# Side-chain replacements in a nanobody modelled against a DUF2185 domain

Target, a DUF2185 domain-containing protein from Burkholderiaceae: MRGWSFKDPMNTAVIANRKIIFEHAWISYVSHDSDDGAWQFHSNQPEPIAESDAVVVSLKKIVDLDSTVLYLSDLPMGWHAWRDFPDAPWQKAEMR

Starting nanobody (VHH): EVQLVESGGGLVQAGGSLRLSCVASGIDLDDTGLAWYRQPPGNERDWVATILTDYIAYADSVKGRFTVSRDNAKNTLYLQMNSLEPEDTATYYCWDGENDIWGQGTLVTVSS

Folding the sequences together gives this model.
């Protein structure tokens, strides 16, 4: 079993698209925001998301749903990651 | 077993106030995010407020009128609702996002 590799505690509040939480959608896009250090998890490429589509859960909840997120534990603030299908390796870049 | 029980709903005049309670068992509120959702008659469930450790957030439609708080000794989450409007009429639910558990809900009716 892979241990907890995030510097963030397990109960860190993170933002996820409701489709991931309520509709079992897979995680395709992650951001580690530069201004507040927030983590966001999305099921599609980023686009404006309505308040009603955002759900706040613990970081542990996300890792429990998809342990491949642990590979992003070293993603710096201001960076994002994406992949084209559920088992693909994460591609990472600075947000610009 | 995780259980959530909401209470405090009822009929209130517009401009009035109510305080809802969500009593939790089987979880520790310090370690678990809880949220309030509401379902207006004939509509989908809408997010109202979340508290997770030190994180607190509100939907724009309730900011400044609703306050979420918790009493860890009683393992209880509260929703203080002020300046109520008829549009706040809904069944209010407590949700545990970690375990994906909902309470049974408490009905709030705001009359004009």
């Amino acid at each position: 079993m892979r241990g907890w590799s995030f510097k963030d505690p397990m109960n860190t509040a993170v933002i996820a698209n409701r489709k991931i939480i309520f509709e079992h959608a897979w995680i395709s896009y992650v951001s580690h925001d530069s201004d507040d250090g927030a983590w966001q998890f999305h099921s599609n490429q980023p686009e404006p998301i309505a308040e009603s589509d955002a759900v706040v859960v613990s970081l542990k909840k996300i890792v429990d749903l998809d342990s491949t997120v642990l590979y992003l534990s070293d993603l710096p603030m201001g960076w994002h990651a994406w992949r084209d299908f559920p088992d693909a390796p994460w591609q990472k870049a600075e947000m610009r | 077993e995780v259980q959530l029980v909401e209470s405090g709903g009822g009929l209130v005049q517009a401009g009035g106030s109510l305080r809802l309670s969500c009593v939790a068992s089987g979880i520790d509120l310090d370690d678990t995010g809880l949220a309030w959702y509401r379902q207006p008659p004939g509509n989908e469930r809408d997010w109202v407020a979340t508290i997770l450790t030190d994180y607190i957030a509100y939907a724009d439609s309730v900011k400044g009128r609703f306050t979420v708080s918790r009493d860890n000794a009683k393992n209880t989450l509260y929703l203080q609702m002020n300046s109520l409007e008829p549009e706040d009429t809904a069944t209010y639910y407590c949700w545990d996002g970690e375990n994906d558990i909902w309470g049974q809900g408490t009905l709030v009716t705001v009359s004009s």

The target site comprises strand residues Ala13 and Val55 to Ser58, loop residue Asn11, and helical residues Ile21, Phe22, Glu51, Lys60, Lys61 and Asp64. Numbering is sequential along each chain, without an antibody scheme. All structures and binding outcomes here are computational predictions, not measurements. Each variant alters the binder and is compared with the template, the best design so far.

## 1. Position 97

This variant has tryptophan in place of Gly97, a CDR3 residue that only grazes target Lys61. Predicted affinity decreases sharply, and no reliable pose emerges. There may be no room here for an indole ring.

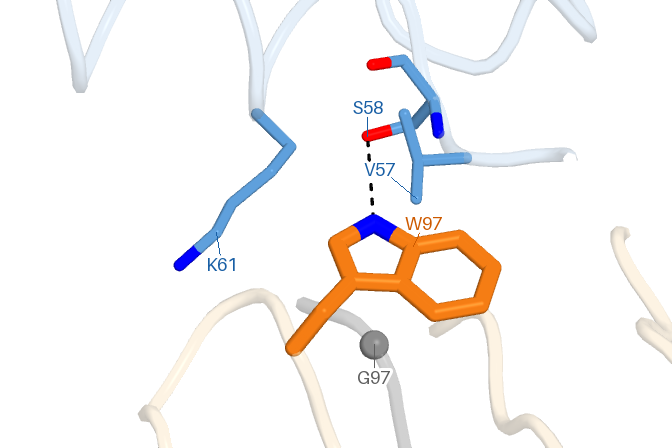
Tryptophan (orange) in place of Gly97 (gray), with target Val57, Ser58 and Lys61 (blue). In every panel, a dashed line is a polar contact in that particular model; the text goes by what most predictions agree on, which may be fewer bonds.

## 2. Position 95

CDR3 Trp95 rests against target Ile21, Phe22, Val55 and Val57. With lysine in its place, the modelled interaction gets much weaker and the pose is uncertain. A charged amine probably suits this hydrophobic patch poorly, and the broad ring is lost.

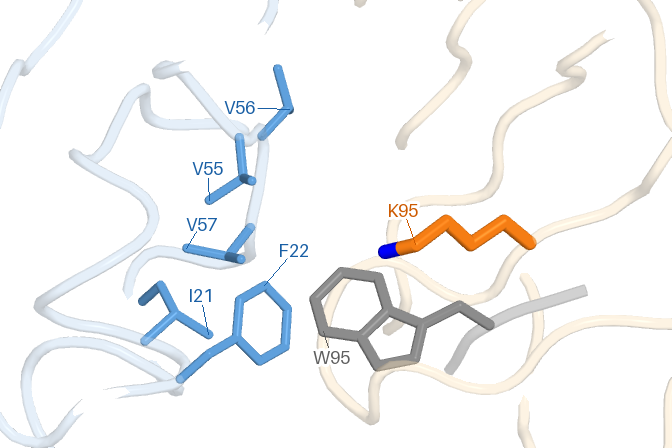
Lysine in place of Trp95, with target Ile21, Phe22 and Val55 to Val57.

## 3. Position 95

Methionine in place of Trp95 offers the same patch a flexible, nonpolar chain. The variant comes out far behind in the prediction, again without a dependable pose. Hydrophobicity alone seems insufficient, so the ring's size and flat shape likely matter.

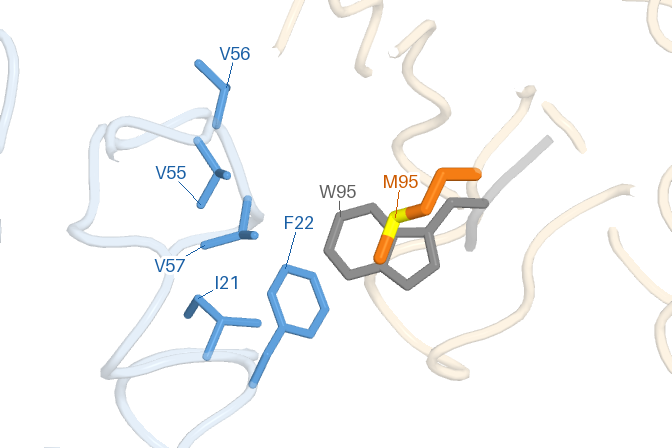
Methionine in place of Trp95, with target Ile21, Phe22 and Val55 to Val57.

## 4. Position 53

Alanine in place of Thr53 shortens a CDR2 side chain lying against target Asn11. This is predicted to boost binding, and the variant becomes the template.

Ala53 keeps that contact as the pose shifts. The backbone of binder Asp30 hydrogen-bonds to Asn11, while binder Glu98 gains contact with target Val57 and the Ser58 backbone. Binder Trp47 and Trp95 leave target Glu51 and Ile21, respectively, and binder Asp60 moves away from Glu51's like charge. The smaller side chain may let the binder settle more comfortably.

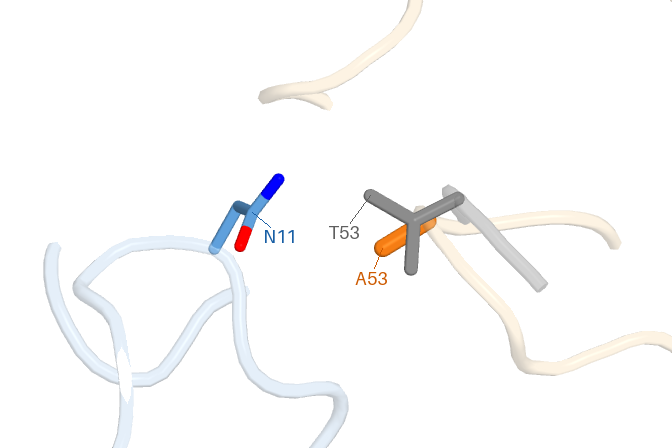
Alanine in place of Thr53, with target Asn11.

## 5. Position 100

CDR3 Asp100 lies against target Phe22 in the template. With tryptophan in its place, predicted affinity decreases.

Trp100 reaches target Ile21, Lys61 and Leu65, but the pose moves. Binder Asp30 and Ala53 lose target Asn11, while binder Trp47 and Asp60 return to target Glu51. The new packing apparently fails to repay the cost of accommodating the ring.

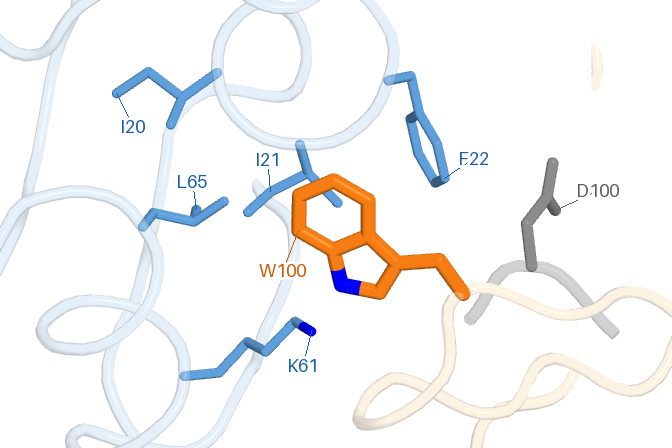
Tryptophan in place of Asp100, with target Ile20, Ile21, Phe22, Lys61 and Leu65.

## 6. Positions 97 and 98

The variant combines asparagine in place of Gly97 with aspartate in place of Glu98. The glycine brushes target Ile21, Phe22 and Val57, while the glutamate touches Val57 and hydrogen-bonds to Ser58 and Lys61. The pair is predicted to diminish binding greatly.

In a shifted pose, Asn97 meets target Val57 and bonds to the Val56 backbone, Asp98 retains only a bond to Ser58, and binder Ala53 leaves target Asn11. This variant cannot separate the two replacements' effects.

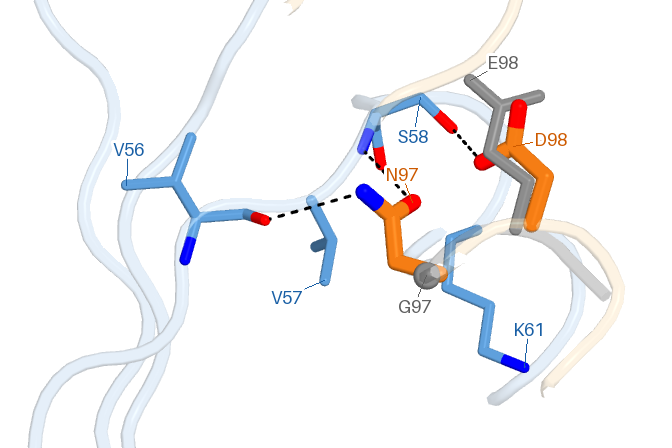
Asparagine in place of Gly97 and aspartate in place of Glu98, with the old binder overlaid on the new pose and target Val56, Val57, Ser58 and Lys61.

## 7. Position 100

Serine in place of Asp100 removes the charge next to target Phe22. The modelled interaction gets stronger, and this replacement is carried forward.

Ser100 hydrogen-bonds to target Lys61. As the pose adjusts, binder Trp47 and Asp60 regain target Glu51, while binder Ala53 loses Asn11 and binder Glu98 loses Val57 and the Ser58 backbone. A small, neutral hydroxyl plausibly fits between aromatic and basic neighbours better than a carboxylate or a bulky ring.

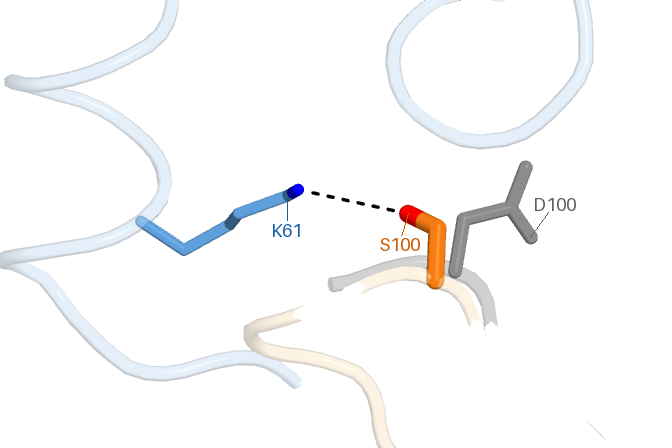
Serine in place of Asp100, with the old binder overlaid on the new pose and target Lys61.

## 8. Positions 30 and 57

Tyrosine in place of Asp30 in CDR1 accompanies glycine in place of Ala57 in CDR2. The aspartate's backbone bonds to target Asn11, and the alanine has no lasting target contact. The variant is predicted to bind more tightly, so both replacements enter the template.

Tyr30 only skims Asn11, and Gly57 stays clear of the target. However, binder Asp31 now hydrogen-bonds to Asn11, Ala53 touches it again, and the binder's Gly97 backbone bonds to target Lys61. The benefit may be indirect and cannot be assigned to either replacement.

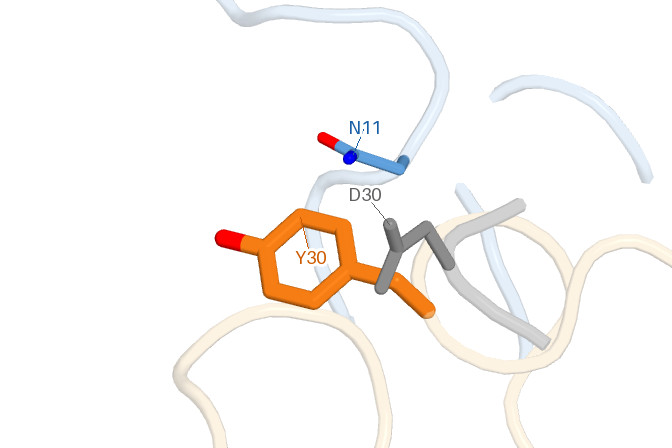
Tyrosine in place of Asp30, with target Asn11.

## 9. Position 98

Here aspartate in place of Glu98 is tested alone. The glutamate bonds to target Ser58 and Lys61, forms a salt bridge with Lys60 and sits near the like-charged Asp64. Predicted affinity is essentially unchanged, and the template stays.

Asp98 keeps only the Ser58 bond, and binder Gly97 loses its bond to Lys61. Relief from Asp64 may offset these losses. The result points toward Asn97 as the main liability in variant 6, although the templates differ.

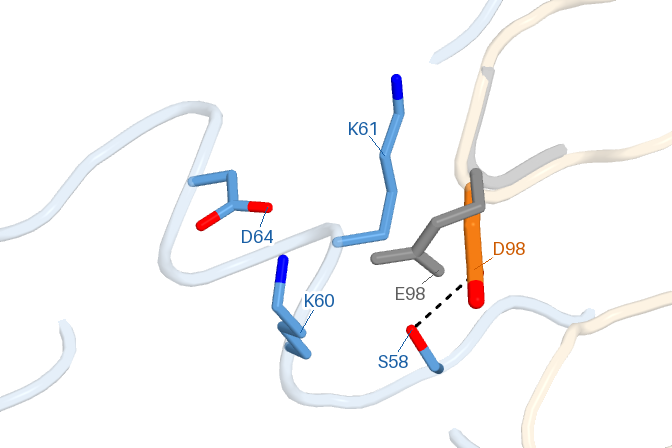
Aspartate in place of Glu98, with target Ser58, Lys60, Lys61 and Asp64.

## 10. Position 55

The binder's Tyr55, in CDR2, covers target Ala13 and Val56. With serine in its place, the design is predicted to bind far more weakly. Ser55 scarcely reaches Ala13 and loses Val56, suggesting that these nonpolar strand residues need a large covering surface.

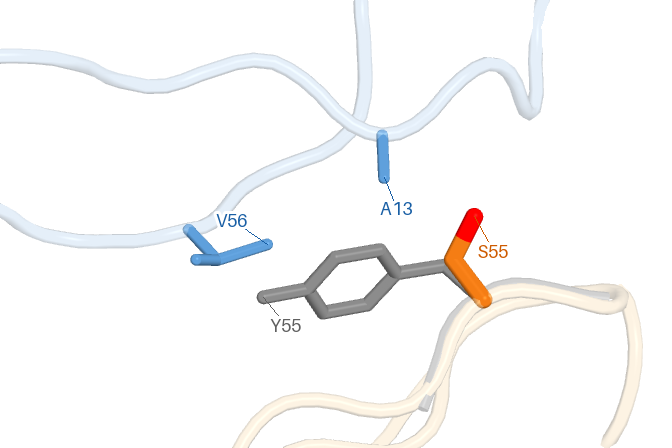
Serine in place of Tyr55, with target Ala13 and Val56.

## 11. Positions 32 and 59

This variant carries aspartate in place of Thr32, which has no stable target contact in CDR1, and serine in place of Ala59, which grazes target Glu51 from CDR2. It comes out about level in the prediction and is not retained. The contacts remain as they were, consistent with both positions being peripheral.

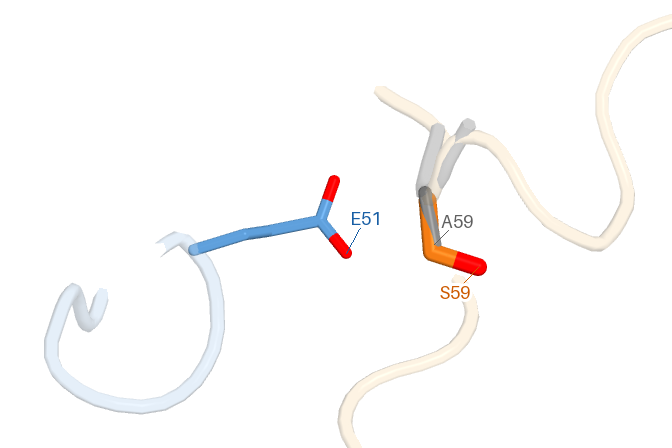
Serine in place of Ala59, with target Glu51.

## 12. Position 31

Tyrosine in place of Asp31 exchanges the CDR1 side chain that hydrogen-bonds to target Asn11. The modelled interaction gets weaker. Tyr31 makes only glancing contact, so a short hydrogen-bond acceptor probably suits the asparagine's amide better.

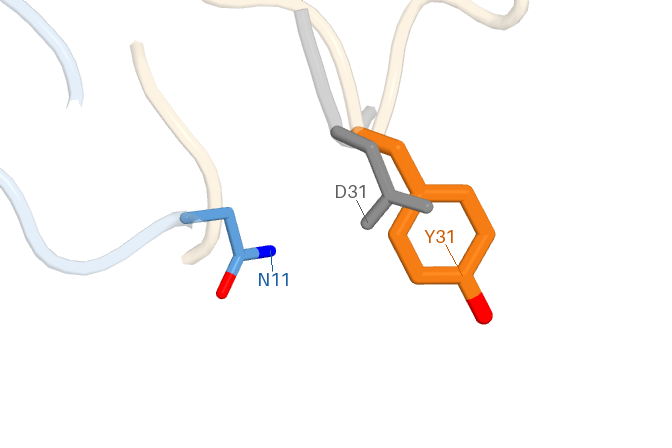
Tyrosine in place of Asp31, with target Asn11.

## 13. Positions 30 and 59

Asparagine in place of Tyr30 is paired with leucine in place of Ala59. The old residues lightly touch target Asn11 and Glu51, respectively. The variant comes out behind in the prediction.

Asn30 remains marginal, Leu59 presses against Glu51, and binder Asp31 loses its bond to Asn11. That loss, or a nonpolar group beside a carboxylate, could be responsible.

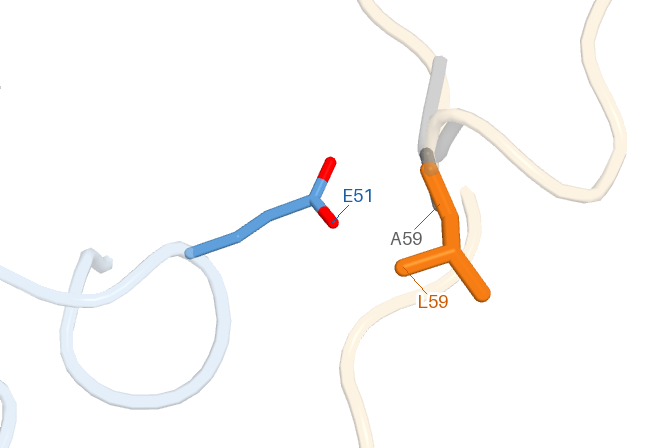
Leucine in place of Ala59, with target Glu51.

## 14. Position 97

Leucine in place of Gly97 adds a side chain where the binder's backbone bonds to target Lys61. Predicted affinity decreases steeply.

Leu97 contacts target Val57, but the Lys61 bond disappears, binder Asp31 and Ala53 lose target Asn11, and binder Trp95 loses target Val55. New framework contacts, including a salt bridge from binder Glu44 to target Arg18, do not compensate. Together with variants 1 and 6, this suggests a need for glycine's small size or backbone freedom.

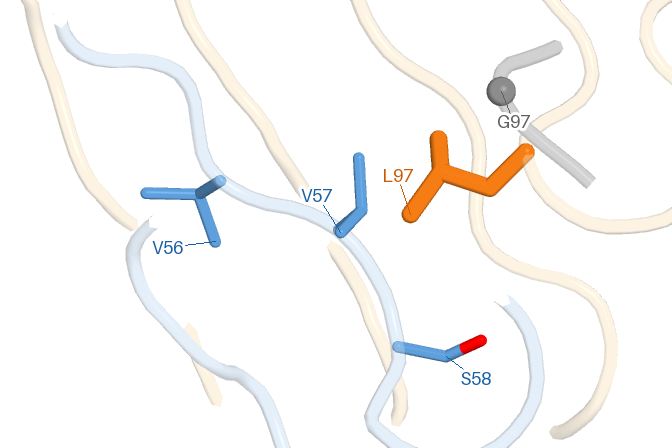
Leucine in place of Gly97, with target Val56, Val57 and Ser58.

## 15. Positions 30 and 31

Valine in place of Tyr30 and methionine in place of Asp31 alter the residues that respectively skim and hydrogen-bond to target Asn11. The pair is predicted to diminish binding. Both new side chains merely brush Asn11. Losing the bond is a plausible cause, as in variant 12, though valine may contribute.

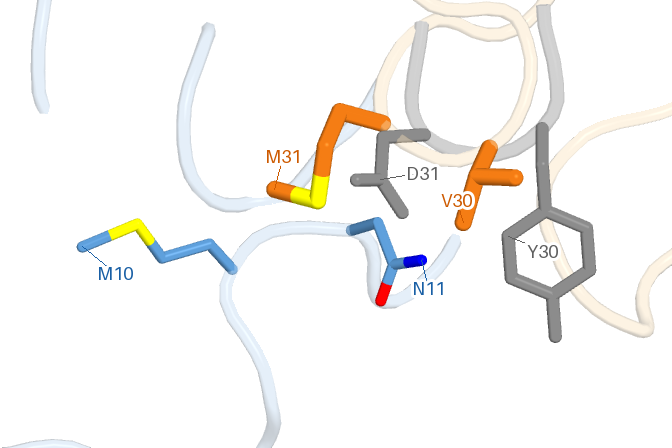
Valine in place of Tyr30 and methionine in place of Asp31, with target Met10 and Asn11.

## 16. Position 53

Ala53 sits against target Asn11. With tryptophan in its place, the modelled interaction gets much weaker.

Trp53 still touches Asn11, and the backbone of binder Arg45 bonds to target Arg18. However, binder Asp31 loses its Asn11 bond and binder Glu98 no longer lies against target Lys61. As alanine also outperforms threonine, space here appears limited.

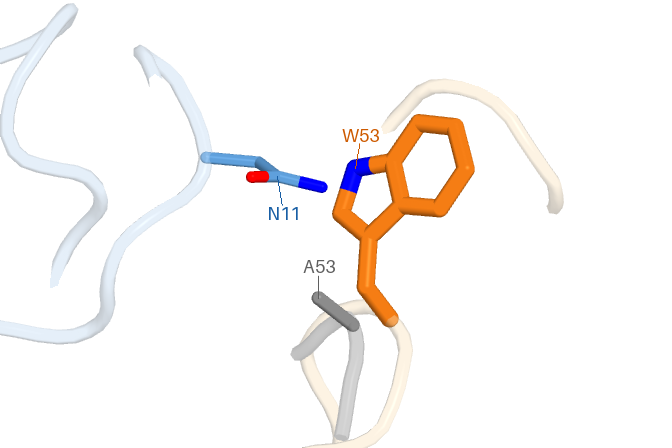
Tryptophan in place of Ala53, with target Asn11.

## 17. Position 52

Phenylalanine in place of Leu52 enlarges the CDR2 residue nestled against target Ala13, Val57 and Ser58. The variant is predicted to bind far more weakly.

Phe52 keeps those partners and adds target Asn11, while binder Glu44 and Arg45 engage target Arg18. But binder Ala53 loses Asn11, and binder Gly97 and Glu98 lose contacts with target Lys61. The ring probably disturbs a close fit.

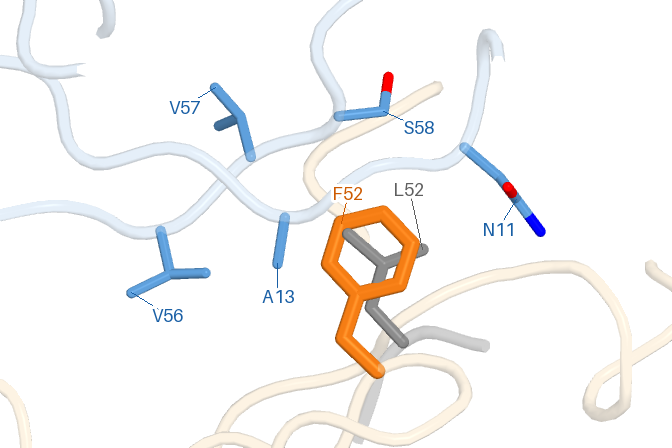
Phenylalanine in place of Leu52, with target Asn11, Ala13, Val56, Val57 and Ser58.

## Final design and target preferences

Variant 8 is the best design, with alanine in place of Thr53, serine in place of Asp100, tyrosine in place of Asp30 and glycine in place of Ala57. It is predicted to bind far more tightly than the starting nanobody, with a confidently modelled interface.

Final sequence: EVQLVESGGGLVQAGGSLRLSCVASGIDLYDTGLAWYRQPPGNERDWVATILADYIGYADSVKGRFTVSRDNAKNTLYLQMNSLEPEDTATYYCWDGENSIWGQGTLVTVSS

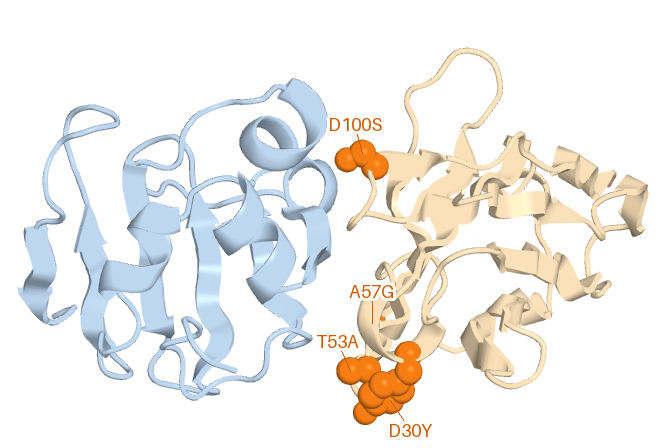
The final complex, with the target pale blue, the binder pale orange and side chains that differ from the start as orange spheres.

The predictions favor aromatic cover of the target's hydrophobic surface: binder Trp95 over Ile21, Phe22, Val55 and Val57, and binder Tyr55 over Ala13 and Val56, with a mid-sized leucine at binder position 52. Binder Trp47, Thr50 and Trp102 add contacts but remain untested.

Around this core, the predictions favor compact binder residues: Ala53 and a hydrogen-bonding Asp31 at target Asn11, and Gly97 and a neutral, polar Ser100 at target Lys61. Either acidic residue serves at position 98, bonding to target Ser58. They disfavor giving up the rings at binder positions 55 and 95, or adding bulk at 31, 52, 53, 97 and 100, even where that bulk makes new contacts.